# A minibinder interface with an MmcQ/YjbR family protein

The target is an MmcQ/YjbR family DNA-binding protein from Thomasclavelia, and the sequence used may be one domain of it. Its binding site is made of loops and strands bearing aromatic and lysine side chains.

Target sequence: MQQCIDGNPYRTRILDYVAERYQSYPQFPWKSAPEHGTLKTAKGKWYGVIMHIPYRSLGIDVDGMTDVCNLKNRPEFIQELIDYKCFYPAYHMNKTYWFTILLDQKLSWKQLQELIDESYRLVSAGK

Starting 70-residue binder: QEEKISLDEFMRAFMNKADDVDDEMIKLLNKIWKKHGGKKKKLLKILREIFRVSKEKGISDLELLKRANQ

The binder's first helix lies against target W30, H92 and M93. The following loop and the start of the second helix meet target K72, W46 and K40. All structures and outcomes here are computer predictions, and none is a laboratory measurement. Every change is made in the binder and compared with the current lead, initially the starting design.

## The connecting loop and its flanking helices

The first design, D22R/D23A, replaces two aspartates. D22 rests against target K45, while D23, in the second helix, forms a salt bridge with K40 and hydrogen bonds with G44 and W46. Predicted affinity falls sharply, and no reliable pose emerges. Trading negative charge for positive beside these lysines is a plausible cause.

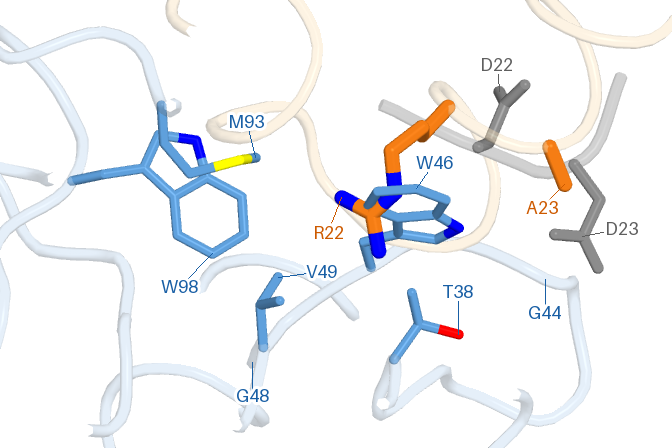
D22R/D23A laid onto the earlier design's pose near target G44, W46 and M93, with old side chains gray, new ones orange and target residues blue. Throughout, dashed lines are the polar contacts of just the one model drawn; the text follows the consensus of the predictions, so the two can differ.

M15H/D19F alters the helix residue that sits against target W30, W46 and M93, and a loop residue that touches Y97. The modelled interaction gets much weaker. With the pose uncertain, either a polar ring in a hydrophobic spot or the lost acid could be responsible.

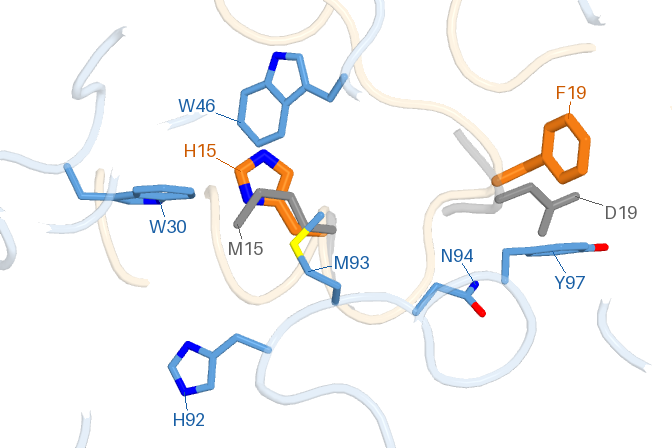
M15H/D19F with target W30, W46, M93 and Y97.

D8Y removes a first-helix aspartate that lies on target W30 and hydrogen bonds to S32 and the backbone of K31. This design is predicted to bind more weakly. Its placement is unclear, but tyrosine probably cannot reproduce the short carboxylate's hydrogen bonds.

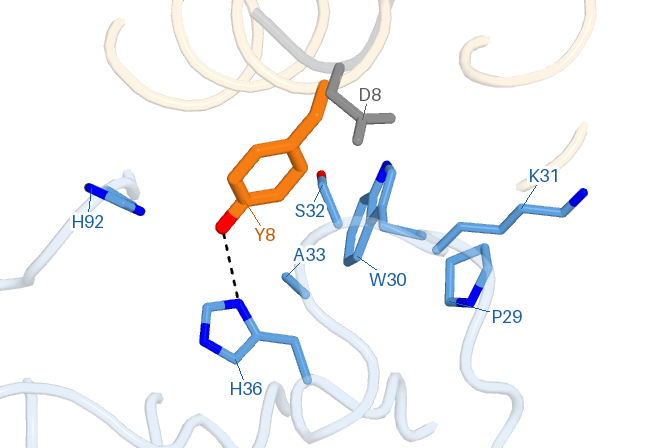
D8Y with target W30, K31 and S32.

A18N enlarges a loop alanine whose backbone hydrogen bonds to target N94. Predicted binding is greatly reduced, again without a dependable pose. The loop may have little room for a larger side chain.

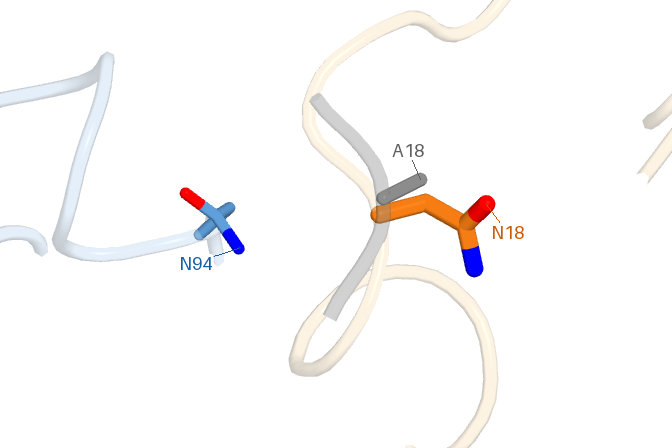
A18N beside target N94.

M15I puts a branched side chain in place of the methionine lying on target W30, W46 and M93. Predicted affinity rises, and this design becomes the current lead. Isoleucine keeps those contacts but loses a backbone hydrogen bond to N94. It suits the hydrophobic surroundings, though the contacts do not explain its advantage.

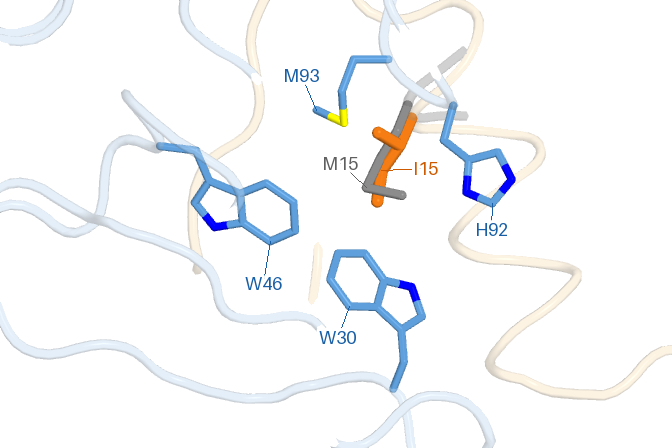
M15I with target W30, W46 and M93.

In N16I/D19E, the original asparagine only grazes target H92, M93 and N94, while the aspartate touches Y97 and bonds through the backbone to K72. The pair is predicted to bind more tightly, and both changes are kept. I16 settles against H92 and makes a backbone hydrogen bond with N94, and E19 adds a backbone bond to W98. Either change could account for the gain.

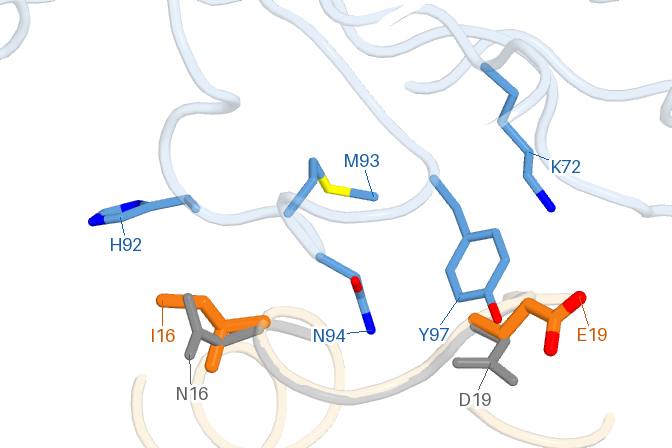
N16I/D19E with target K72, H92, N94 and Y97.

D8N/R12K/D20G alters the aspartate at target S32, an arginine that lies on W30 and hydrogen bonds to H36 and H92, and the aspartate paired with K72. The design ranks far lower and cannot be placed reliably. Lost charge, shorter reach and a looser loop may all contribute.

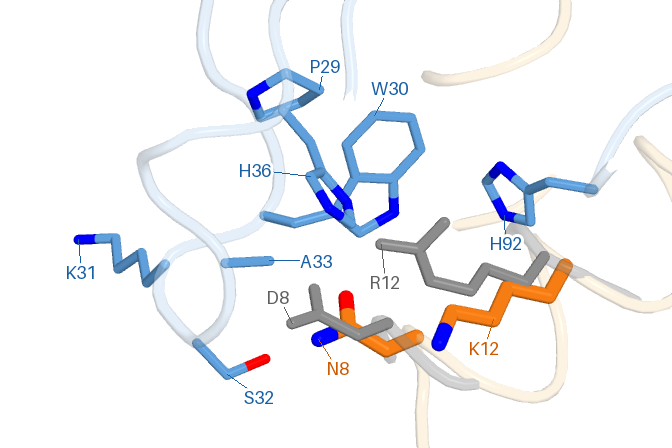
D8N and R12K with target W30, S32, H36 and H92.

## The helix face at target W30 and H92

I15M/K31E/K34E restores methionine against target W30, W46 and M93, and reverses the charge at two second-helix lysines that make no lasting target contact. Predicted binding is essentially unchanged, so the current lead stays. M15 regains its backbone bond to N94, while I16 loses its own and R12 comes off W30. These shifts may offset one another, and the glutamates remain out of steady contact.

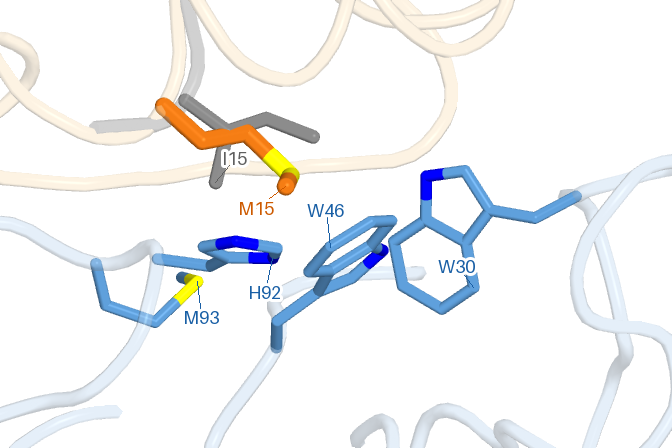
I15M with target W30, W46 and M93.

R12F/I15M/N30Q replaces the arginine touching target W30, H36 and H92, restores methionine beside W46, and changes a second-helix residue with no stable contact. The modelled interaction gets stronger, and all three changes pass into the current lead. F12 lies against W30 and H92, the backbone bond to N94 moves from I16 to M15, and E19 exchanges its backbone bond to K72 for a salt bridge. An aromatic ring between two target rings is an appealing explanation, although this design does not isolate it.

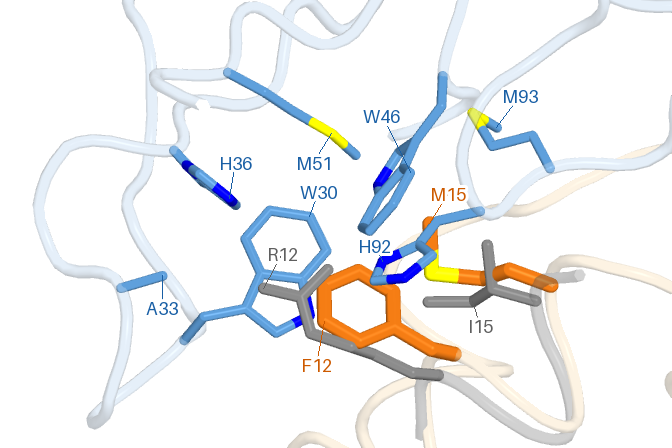
R12F and I15M with target W30, W46, H92 and M93.

F12M/I16M/W33Y changes both binder residues lying on target H92, along with a tryptophan that lacks steady contact. Predicted affinity drops steeply. Both methionines still reach H92, but position 12 loses W30, and the salt bridge between E19 and K72 disappears. A flexible chain may fill this space less well than a ring.

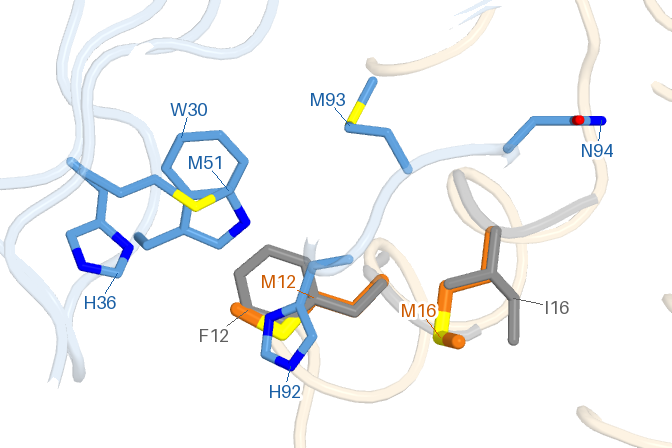
F12M and I16M with target W30, H36 and H92.

## The loop at target K72 and the adjoining helix

A18G/D20E changes an alanine that now only brushes target N94 and W98, and the aspartate paired with K72. The design ranks lower. G18 makes a backbone bond to N94, but E20 scarcely reaches K72, and E19 loses its salt bridge and its bond to W98. Keeping the charge seems insufficient when side-chain length and loop flexibility change.

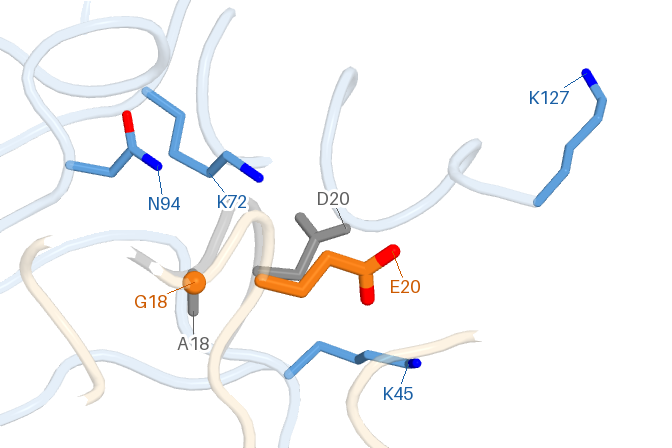
A18G/D20E with target K45, K72 and N94.

I5M/F12M combines a change at a position without steady contact and removal of the ring between target W30 and H92. Predicted binding is reduced. M12 again holds only H92, and E19 again loses its salt bridge. The recurrence points toward position 12, though I5M cannot be excluded.

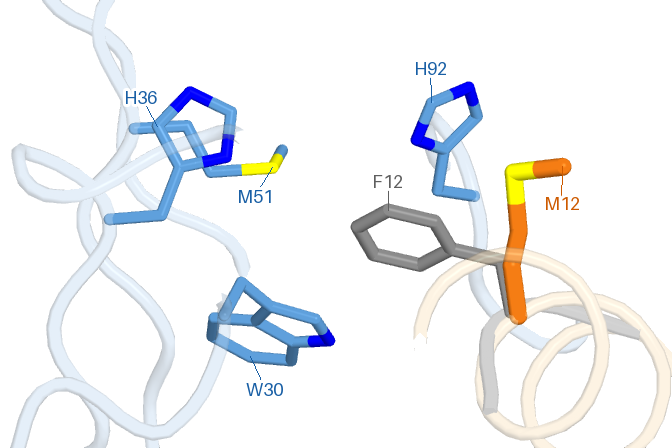
F12M with target W30, H36 and H92.

D8Y/I16H replaces the aspartate bonded to target K31 and S32 and the isoleucine on H92. This design is predicted to bind much more weakly. Y8 touches W30, A33 and H36 and hydrogen bonds to H36, but the original hydrogen bonds are gone. H16 makes only glancing contacts, and E19 loses its salt bridge. Since D8Y also ranked lower alone, the tyrosine's new contacts appear to be a poor exchange.

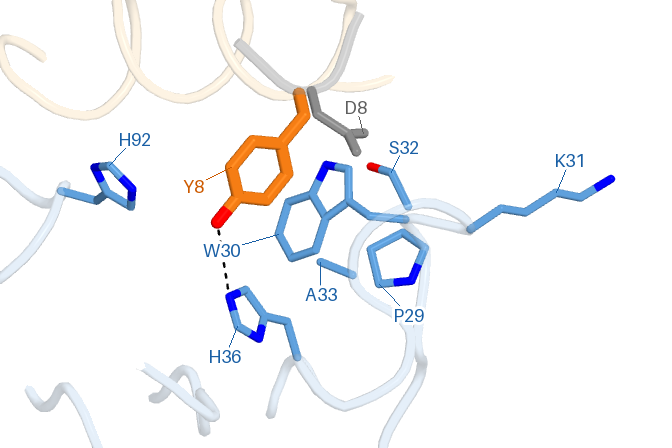
D8Y with target W30, S32, A33 and H36.

## Contacts with the target's lysines and aromatic rings

D20W/D22I/D23E changes the aspartates facing target K72, K45 and K40, respectively. The modelled interaction weakens greatly. E23 keeps the salt bridge and hydrogen bonds of D23, and I22 still touches K45. W20 spreads over K72, V123, G126 and K127, but neither it nor E19 forms a salt bridge with K72. Added hydrophobic contact apparently fails to make up for the lost charges.

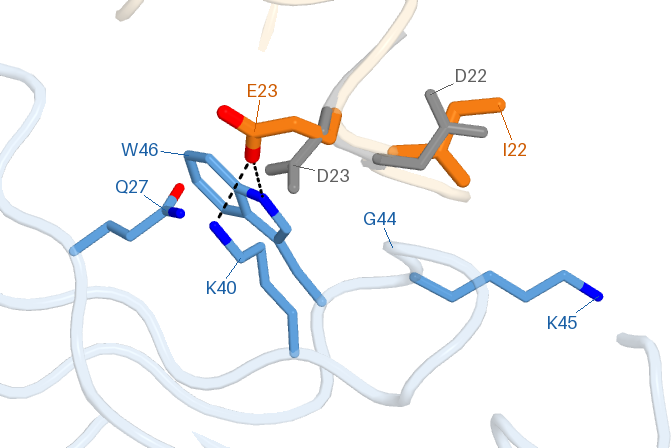
D22I and D23E with target K40, G44, K45 and W46.

M11F substitutes a ring for the first-helix methionine resting on target W30. Predicted affinity falls. F11 hardly touches W30, and E19 loses its salt bridge with K72. The flexible methionine probably adapts to this side of the tryptophan better than a rigid ring does.

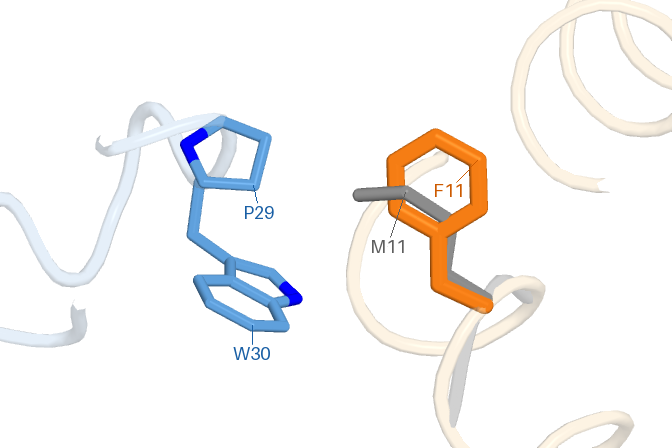
M11F with target P29 and W30.

F12K places a charged chain where phenylalanine contacts target W30 and H92. It ranks far lower. K12 retains only H92, and the E19 salt bridge is lost. This isolated change supports a preference for a flat side chain that reaches W30, as phenylalanine does and arginine did in an earlier lead.

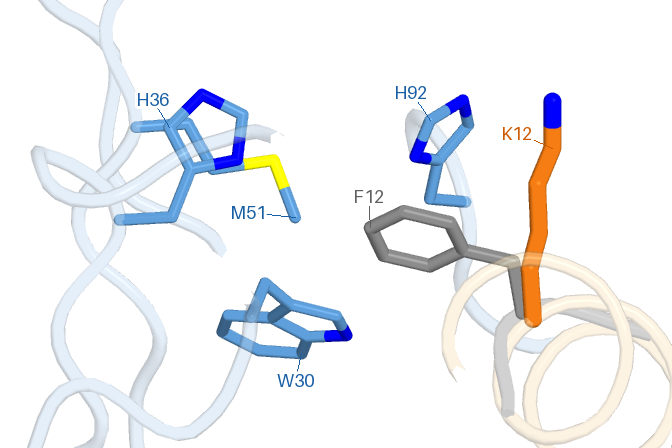
F12K with target W30, H36 and H92.

D20N/D23N neutralizes the aspartates paired with target K72 and K40 while preserving their shape. The design is predicted to bind more weakly. N20 hydrogen bonds to K72, and N23 to Q27, G44 and W46, but both salt bridges are gone. Charge itself therefore seems to matter at one or both positions.

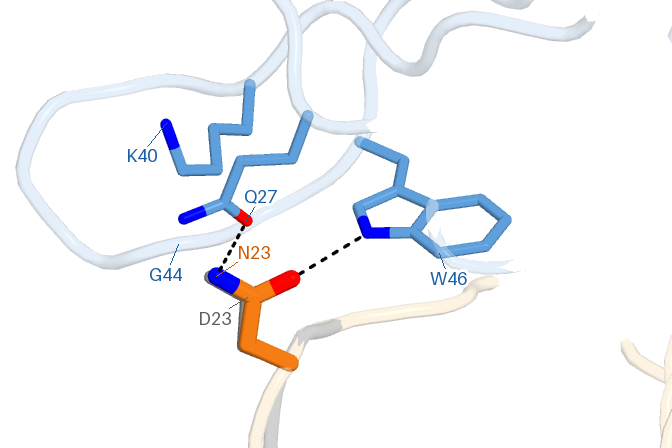
D23N with target Q27, K40, G44 and W46.

I16V shortens the side chain lying on target H92. Predicted binding is about the same, and isoleucine is retained. Valine keeps the contact, suggesting that the extra carbon adds little.

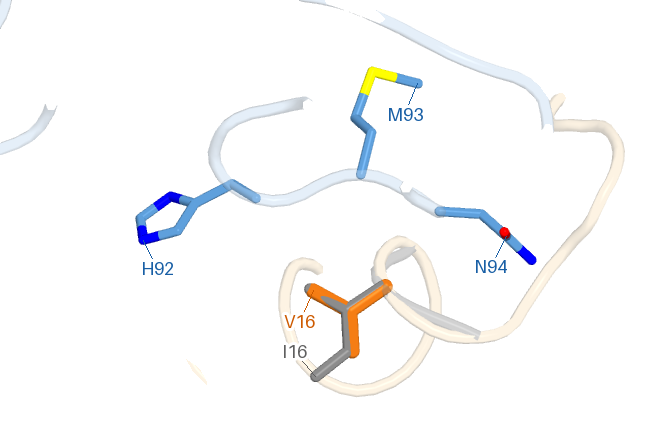
I16V with target H92, M93 and N94.

## What the target favors

The best design overall carries R12F/N16I/D19E/N30Q, with position 15 back at methionine. It ranks far above the starting design, and its interface is predicted with confidence.

Final binder: QEEKISLDEFMFAFMIKAEDVDDEMIKLLQKIWKKHGGKKKKLLKILREIFRVSKEKGISDLELLKRANQ

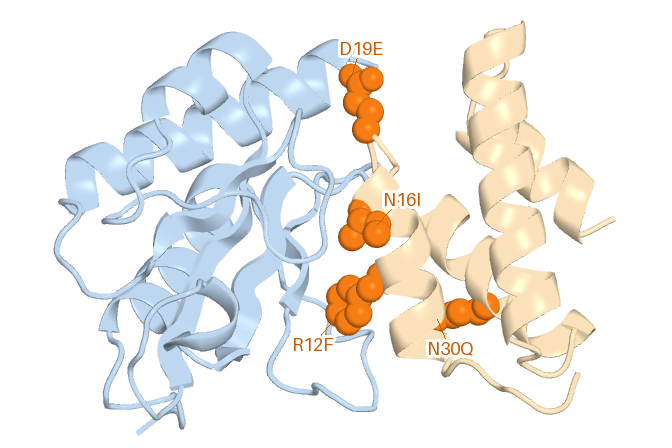
The final complex, with the target pale blue, the binder pale orange and side chains that differ from the start shown as orange spheres.

The predictions favor a hydrophobic helix face against target W30, W46, H92 and M93. On the binder, this means flexible methionine at 11, phenylalanine at 12, methionine or isoleucine at 15, and isoleucine or valine at 16. Binder V21 and I26 also cover W46, though neither was varied.

Around this core, the predictions favor acids: binder D8 for hydrogen bonds to target K31 and S32, E19 and D20 for K72, D22 beside K45, and D23 for K40. Alanine is the best-ranked choice at 18. They argue against tyrosine at 8, phenylalanine at 11, lysine and probably methionine at 12, asparagine at 18, and removing negative charge from the stretch that faces the target's lysines.